# Side-chain swaps in a minibinder against a putative MarR family regulator

Target, a putative MarR family transcriptional regulator from Actinomycetota: MTDVRWLDETQQQAWQALLVFVNRGLPEIERTFKEHDLLTVHYGILVALSSAPDDTLRLSELADAANLSQSRLTHRMRTLIDRGIVEVATSPEDGRGKNATLTKRGRRLLETVAPLHAEDVQRLVFDHLSATDAKHLATALSKLAASLCDHDAFRLSRR

Starting binder, 65 residues: MSEEEIRKAARLFALRIHFYLGPISKKNLRKFVLMNFEQYVEERGLEADREEYERIADEVVEKFN

Predicted structure:
Amino acid sequence: MTDVRWLDETQQQAWQALLVFVNRGLPEIERTFKEHDLLTVHYGILVALSSAPDDTLRLSELADAANLSQSRLTHRMRTLIDRGIVEVATSPEDGRGKNATLTKRGRRLLETVAPLHAEDVQRLVFDHLSATDAKHLATALSKLAASLCDHDAFRLSRR
Amino acid sequence: MSEEEIRKAARLFALRIHFYLGPISKKNLRKFVLMNFEQYVEERGLEADREEYERIADEVVEKFN
Repeated sequence: MTDVRWLDETQQQAWQALLVFVNRGLPEIERTFKEHDLLTVHYGILVALSSAPDDTLRLSELADAANLSQSRLTHRMRTLIDRGIVEVATSPEDGRGKNATLTKRGRRLLETVAPLHAEDVQRLVFDHLSATDAKHLATALSKLAASLCDHDAFRLSRR
Repeated sequence: MSEEEIRKAARLFALRIHFYLGPISKKNLRKFVLMNFEQYVEERGLEADREEYERIADEVVEKFN
């Protein structure tokens, strides 16, 4: 074995445990979303809209946040639009751009689902961890997330 | 970086944090926005005034609900 960097024992234990969580834990989170006719990407859209003044974002901003093209974002939102959860309209400030707005129905749905999602995360993850464990997890995963987010962020300003 | 570029990046970071994380306190949002800025500046070799991007990040974060 000349050049392969095989995992050591600690790395194998961590990797196996991560995969168990991905395969067993994430589907439980997704089930809660499915019970409300939502995909995970839909939940992120609702939260992002709710974070902005008047629950409104430009489509371009929302697409950038979701790491999607505007056409892919519109496709993903089709069900939300048809259900009256999100509205899309021409921007009043710029007749060429479009805004997405979380409707009153959409905000009520988010208010129902967000606490259920938080309870899932507590039950599946943090109820099993000490404060020290959670701190170590936050440190380790933040390094991984930063690496992945940096890749995406670099594309917008890399010239 | 221009002030406009810093503001646009801070806003994008804040939106992405909400999109992936869900509801978050402004204290934690500010922390993660600044973490993203510091790494972005370092990896790009950009010239940036720390006081300037901290001020702009604060302004951006305060505009969120």

The site was largely helical. The binder's first helix lay against the target's Val41 to Ser51, Leu57 and Glu61 to Ala66. Its second helix met target Ala146 and Phe154, and its C-terminal tail reached target Ser50 to Ala52.

All structures and changes in binding described here were computed by a model that assessed predicted interfaces, and none was measured. Each mutant was built on and compared with the reference, the best design up to that point. Swaps always refer to binder residues.

## R44I and F64N

Arg44, in helix 2, grazed target Arg155, and Phe64, in the tail, packed against target Ser51. With both replaced, predicted affinity fell, and the starting design remained the reference. Ile44 had no stable contact, and Asn64 only brushed Ser51. Losing the ring's broad packing surface may have been the cost, although the swaps were not tested separately.

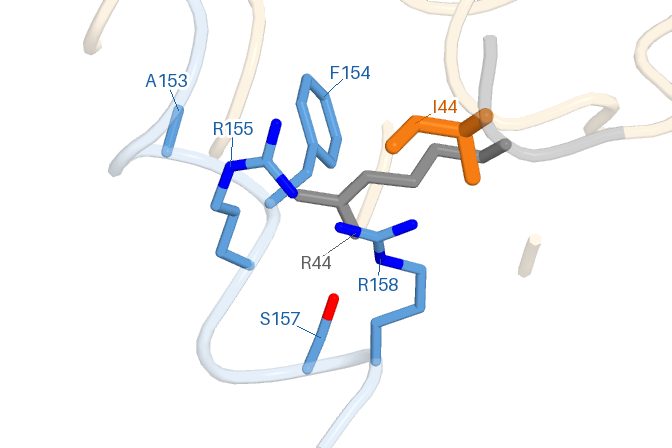
R44I near target Phe154 and Arg155, with the old side chain gray, the new one orange and target residues blue. Each close-up shows one of several predicted models, with close polar atoms joined by dashes; the text follows the consensus of the predictions, so the two can differ.

## R11K and Y20L

In helix 1, Arg11 packed against target Glu61 and formed a salt bridge with it, while Tyr20 skimmed target Ala65 to Asn67. The modelled interaction was essentially unchanged, and neither swap was kept. Lys11 preserved the salt bridge, suggesting that either positive side chain could serve. Leu20 made no lasting contact, but there had been little to lose.

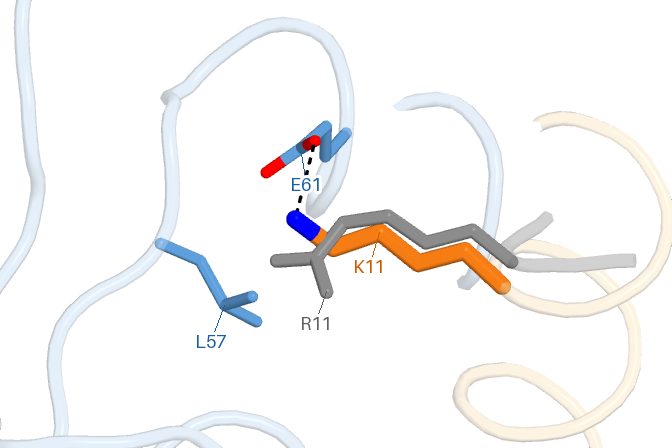
R11K beside target Leu57 and Glu61.

## F19I and E43D

Phe19, in helix 1, rested on a nonpolar patch formed by target Val41, Gly44, Ile45, Ala48 and Ala66. Glu43, in helix 2, had no steady partner. This mutant weakened the modelled interaction and was dropped. Ile19 retained Gly44, Ala48 and Ala66 and added Ala65, but lost Val41 and Ile45; Asp43 remained unengaged. The shorter, branched isoleucine probably could not span the patch as the ring had.

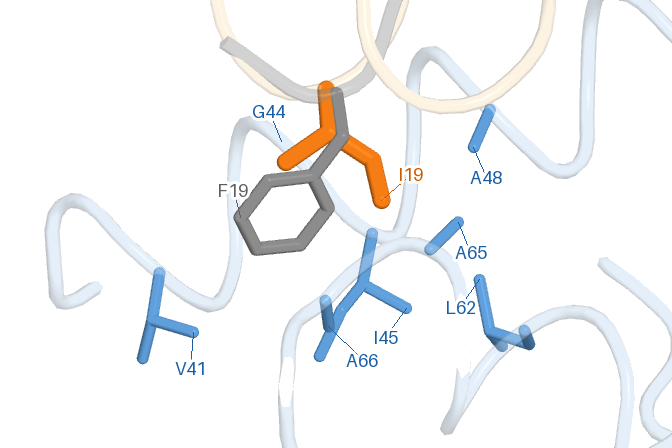
F19I among target Val41, Gly44, Ile45, Ala48 and Ala66.

## F19A and N36W

Phe19 was cut back to alanine on the same patch, and Asn36, a helix 2 residue without a stable target contact, became tryptophan. Predicted affinity fell sharply. No reliable pose emerged, so new contacts could not be assigned. A methyl group would leave most of the patch uncovered, though the bulky tryptophan may also have interfered.

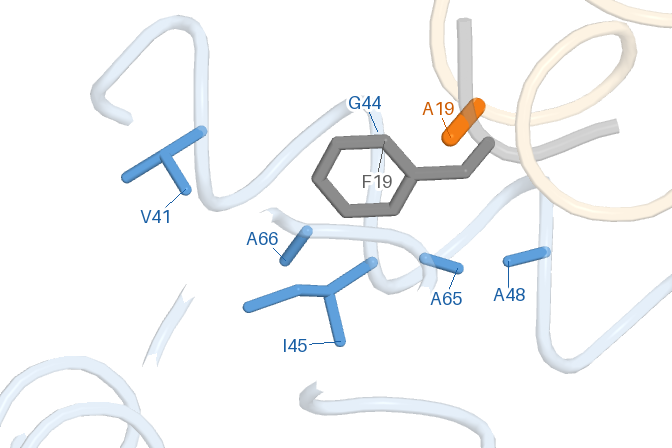
F19A with target Val41, Gly44, Ile45 and Ala48.

## L12F and F19Q

Leu12, in helix 1, packed against target Asp64. It became phenylalanine, while the Phe19 ring on the nonpolar patch gave way to glutamine. The modelled interaction became much weaker, and the binder could not be placed with confidence. Burying a polar amide against nonpolar groups sacrifices hydrogen bonds to water, which made Gln19 the likelier cause.

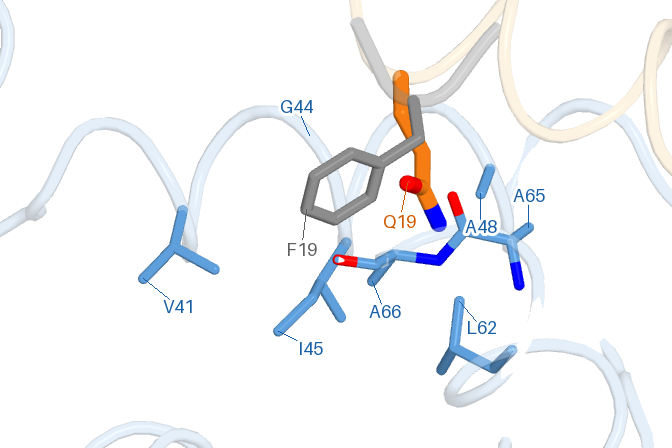
F19Q with target Val41, Ile45, Ala48 and Ala66.

## Q39R and F64Y

Gln39, in helix 2, lay against target Ala146, and Phe64 against target Ser51. A large fall in predicted affinity followed their replacement. Yet Arg39 still packed on Ala146, and Tyr64 covered both Ser51 and Ala52. The contacts did not explain the loss.

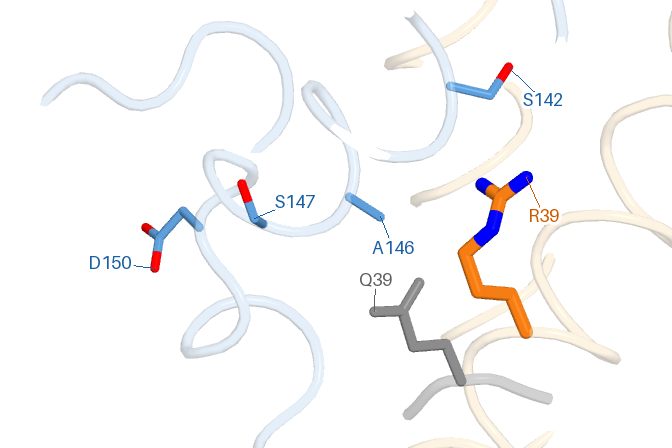
Q39R near target Ser142, Ala146 and Asp150.

## H18D, Y20K and F64Y

His18, in helix 1, packed against target Val47 and Ser51. Tyr20 lay at the edge of target Ala65 to Asn67, and Phe64 also leaned on Ser51. The triple mutant had a far weaker modelled interaction and no dependable pose. Aspartate would put a short, charged group beside nonpolar Val47, a plausible penalty, but F64Y had now appeared in two large losses and could not be excluded.

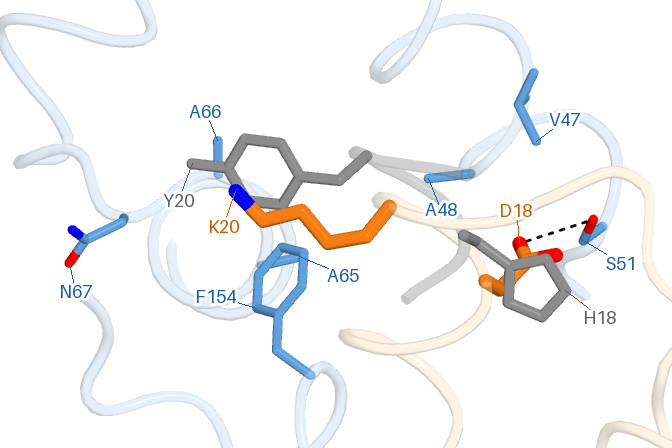
H18D and Y20K with target Val47, Ser51, Ala65 and Asn67.

## R16E, F19R and P23V

Arg16, in helix 1, hydrogen-bonded to the backbone of target Asp64 and packed against target Ala65. Phe19 covered the nonpolar patch, and Pro23, in the following loop, rested on target Val47. Predicted affinity dropped steeply, and the binder's position was uncertain. The swaps reversed one charge, put another on a nonpolar surface and removed a proline's restraint on the loop. Any of these could have contributed.

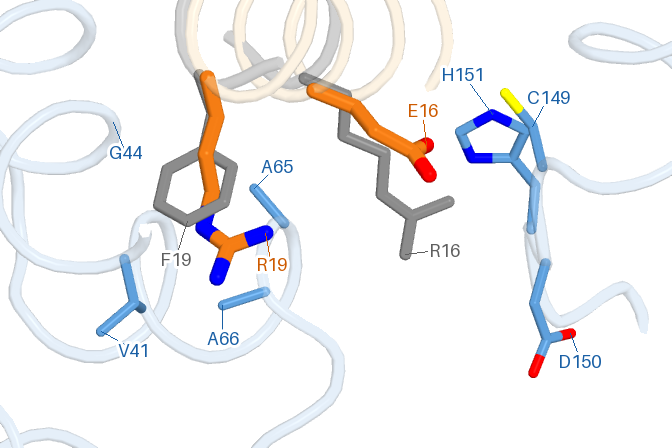
F19R and R16E with target Val41, Gly44, Ala65 and Asp150.

## E43A and R44K

Of these helix 2 neighbors, Glu43 had no regular target contact and Arg44 only glanced off target Arg155. Predicted affinity held about level, so the starting design stayed as the reference. Ala43 touched nothing consistently, and Lys44 came just within reach of target Asp150 and His151. Both positions appeared peripheral in this pose.

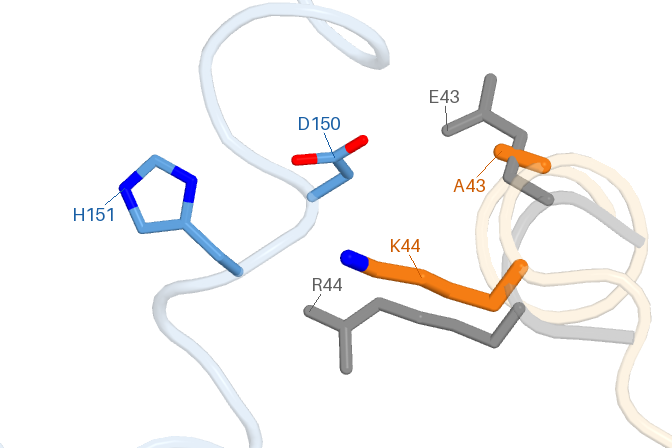
R44K and E43A near target Asp150 and His151, with the old binder laid onto the new pose.

## E5F and R44L

Glu5, near the start of helix 1, had no steady contact, and Arg44 lay marginally against target Arg155. The modelled interaction grew stronger, and this mutant became the reference, carrying both swaps forward. Neither Phe5 nor Leu44 held a stable contact in this prediction, so direct packing did not account for the gain. Removing a positive charge near Arg155 might have helped, but that could not be the whole story, since the earlier mutant containing R44I had lost predicted affinity.

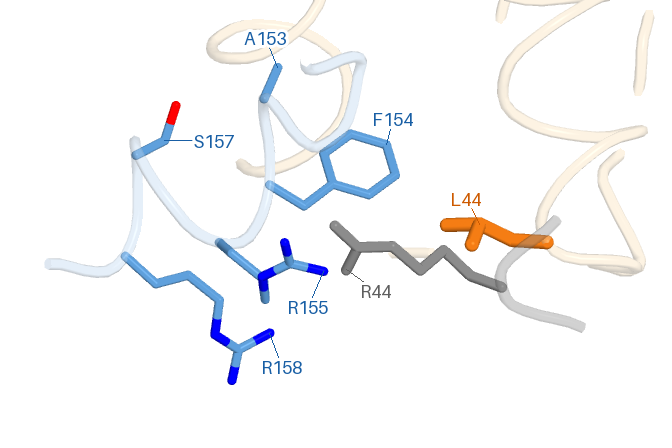
R44L near target Phe154, Arg155 and Arg158.

## K8L, F13R and Y40I

In helix 1, Lys8 had no fixed partner and Phe13 packed against target Ala153. Tyr40, in helix 2, packed against target Phe154. Predicted affinity was much lower for this mutant, which was discarded. Leu8 only brushed target Leu156, Arg13 made no steady contact, and Ile40 scarcely reached Ala153. Removing both rings probably left the target's nonpolar Ala153 and Phe154 poorly covered.

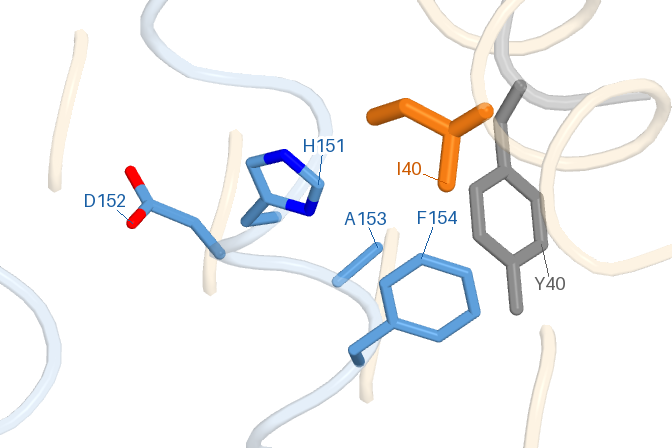
Y40I beside target Ala153 and Phe154.

## L12Q and Y20Q

Glutamine replaced both Leu12, which packed against target Asp64, and Tyr20, which lightly touched target Ala65 to Asn67. The modelled interaction showed no clear change, and the swaps were not retained. Gln12 grazed target Asp64, Ala153 and Ser157, while Gln20 had no stable partner. Elsewhere, binder Phe13, Leu15 and Phe19 gained packing on target Phe154, Glu61 and Ala65, respectively. Either these gains compensated, or Leu12 and Tyr20 had contributed little.

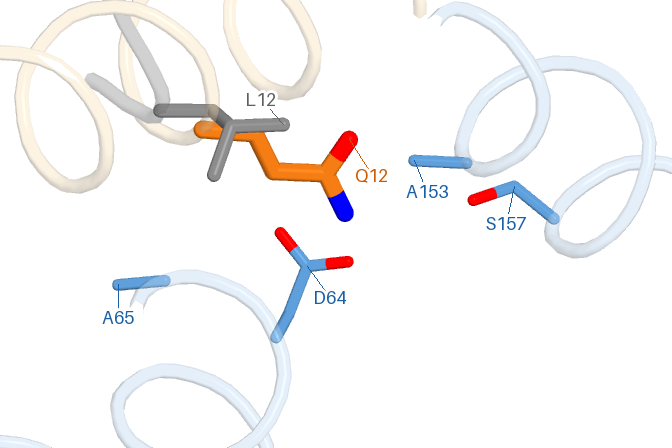
L12Q with target Asp64, Ala153 and Ser157.

## L15F, Y40K and F64K

Leu15, in helix 1, packed against target Leu57, Tyr40 against target Phe154, and Phe64 against target Ser51. Changing all three made the modelled interaction far weaker and left no trustworthy pose. Flexible, charged lysines were probably poor substitutes for the packing rings, and a larger residue at 15 may have crowded Leu57.

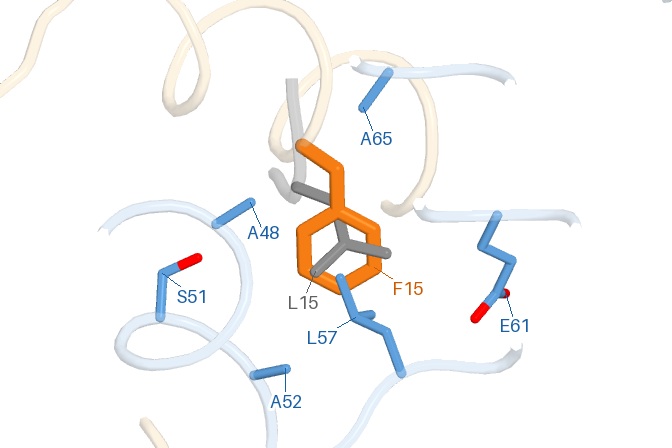
L15F near target Ala48, Leu57 and Glu61.

## L12Y, F37L and N65Q

Leu12 packed against target Asp64, and Phe37, in helix 2, had no steady target contact. The terminal Asn65 hydrogen-bonded to the backbone of target Ser50, Ser51 and Ala52 and packed on Ser51. Predicted affinity rose, and the mutant became the new reference with all three swaps.

Tyr12 packed against target Ala153 and Leu156 instead of Asp64, a better chemical match for a largely nonpolar side chain. Gln65, one methylene longer than asparagine, kept the backbone bonds, added packing on Ala52 and hydrogen-bonded to target Asp55. Leu37 stayed out of contact. Meanwhile, binder Lys8 gained a hydrogen bond to the backbone of target Arg159, and binder Arg16 left Asp64 and Ala65 for target Cys149. Closer engagement of the target's C-terminal region may have underlain the gain, but no swap could be credited alone.

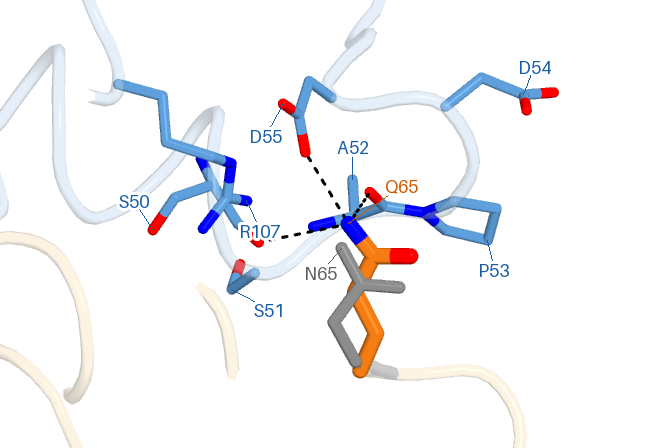
N65Q with target Ser50, Ser51, Ala52 and Asp55.

## F19L, K63R and F64L

In the new reference, Phe19 covered target Val41, Gly44, Ile45, Ala65 and Ala66. Lys63, in helix 3, just reached target Pro53, and Phe64 lay on target Ser51. The swaps weakened the modelled interaction greatly and were rejected. Leu19 added target Ala48 and Leu62 but lost Val41, as isoleucine had. Arg63 and Leu64 kept their predecessors' contacts, while binder Phe5 and Lys8 lost their packing on target Ser157, and Lys8 its bond to Arg159. An aliphatic side chain at 19 may have seated helix 1 differently.

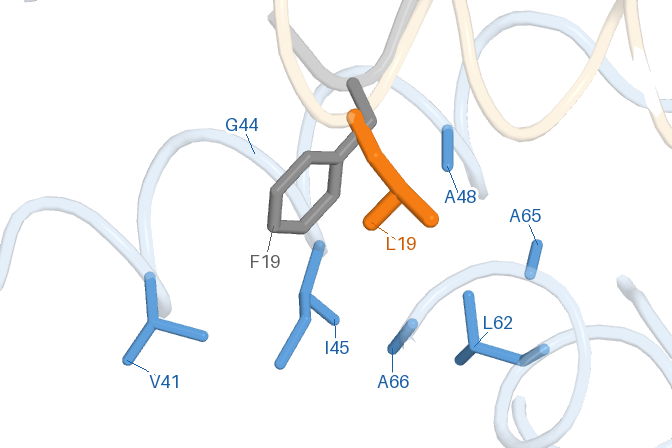
F19L among target Val41, Ile45, Ala48 and Leu62.

## H18R and Y40V

His18 packed against target Val47 and Ser51. Tyr40 by now packed against target Asp150, Ala153 and Phe154 and hydrogen-bonded to Ser157 and the Phe154 backbone. Predicted affinity fell by a wide margin. Arg18 kept the histidine's packing and added a hydrogen bond to Ser51, whereas Val40 had no steady contact. Binder Phe5, Lys8 and Tyr12 also lost packing in the target's C-terminal region. The likelier cause was Val40, which had neither the reach nor the hydroxyl of tyrosine.

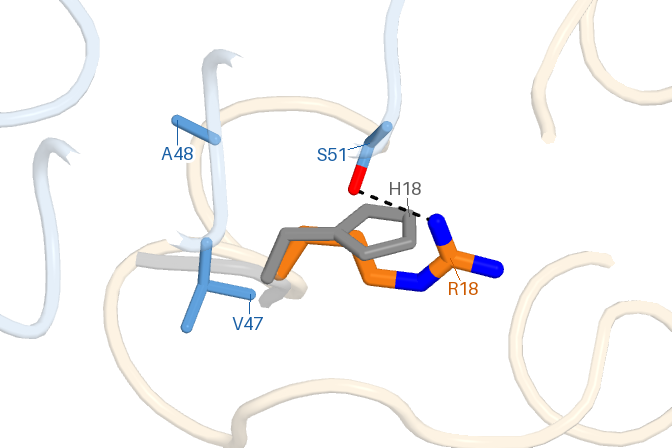
H18R beside target Val47, Ala48 and Ser51.

## Y12R, F13L and F19M

Three helix 1 rings were replaced: Tyr12 on target Ala153 and Leu156, Phe13 on target Ala153, and Phe19 on the nonpolar patch. The modelled interaction was much weaker, and the reference stood. Arg12 formed a salt bridge with target Asp64, bonded to the Ala153 backbone and packed on Phe154, but Leu13 merely grazed Phe154. Met19 covered much of the patch yet also missed Val41, and binder Lys8 lost its hold on target Ser157 and Arg159. The new polar bonds apparently did not make up for the lost aromatic packing.

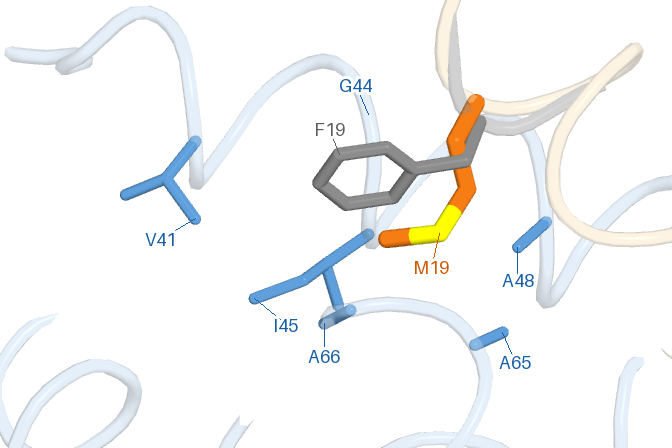
F19M with target Val41, Gly44, Ile45 and Ala48.

## K8L and A9D

Lys8 packed against target Ser157 and hydrogen-bonded to the backbone of target Arg159. Its neighbor Ala9 sat at the margin of Ser157. Predicted affinity declined steeply, and the swaps were not adopted. Leu8 had no stable contact, Asp9 only skimmed target Ala153, and the pose shifted. Binder Tyr12 and Phe13 left Ala153, and Arg16 returned from target Cys149 to Asp64 and Ala65. Leucine's side chain could not donate the lysine's hydrogen bond, and a carboxylate near Ala153 may also have disturbed the packing.

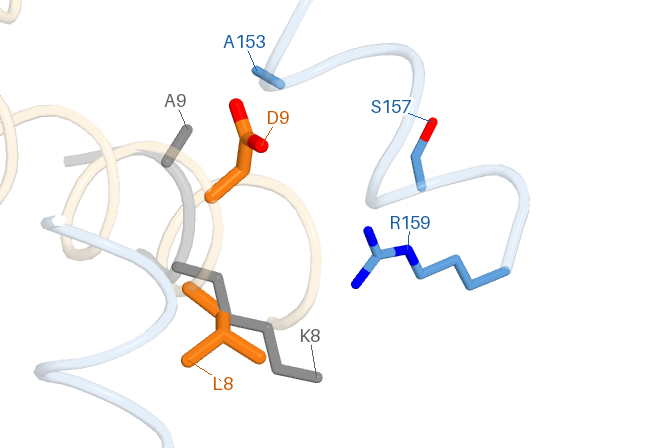
K8L and A9D with target Ala153, Ser157 and Arg159.

## The resulting design

The best design carried E5F, L12Y, F37L, R44L and N65Q. Its predicted affinity exceeded that of the start, and its interface was modelled with confidence. In this complex, Phe5 packed against target Phe154, Ser157 and Arg158, and Leu44 against Phe154.

Final binder: MSEEFIRKAARYFALRIHFYLGPISKKNLRKFVLMNLEQYVEELGLEADREEYERIADEVVEKFQ

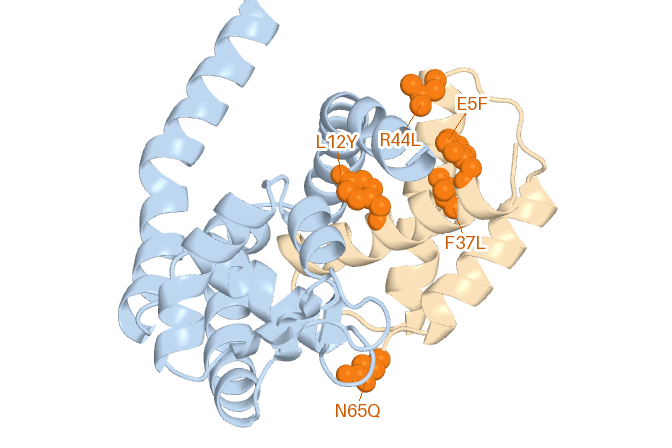
The whole final complex, with the target pale blue, the binder pale orange and side chains that differ from the start as orange spheres.

## What the predictions favor

The predictions favored phenylalanine at binder position 19, over the target's nonpolar patch around Val41, Gly44 and Ile45. Every mutant that replaced it lost predicted affinity, although each carried other swaps. They also favored aromatic cover for the target's C-terminal region around Ala153 and Phe154, supplied by binder Phe5, Tyr12, Phe13 and Tyr40, with Leu44 alongside and Lys8 bonding to the target's Arg159 backbone.

Elsewhere, the favored binder had a positive residue at 11 facing target Glu61, leucine at 15 against target Leu57, and His18 and Pro23 against target Val47. Its tail placed Phe64 on target Ser51 and an amide at 65 to bond with the backbone from Ser50 to Ala52, with glutamine also reaching Asp55. Binder positions 20 and 43 appeared tolerant.

The predictions argued against small, aliphatic, polar or charged replacements for the rings at 13, 19 and 40, against replacing Phe64, and against combining leucine at 8 with an acid at 9. An added salt bridge or hydrogen bond did not rescue the mutants that gave up aromatic packing.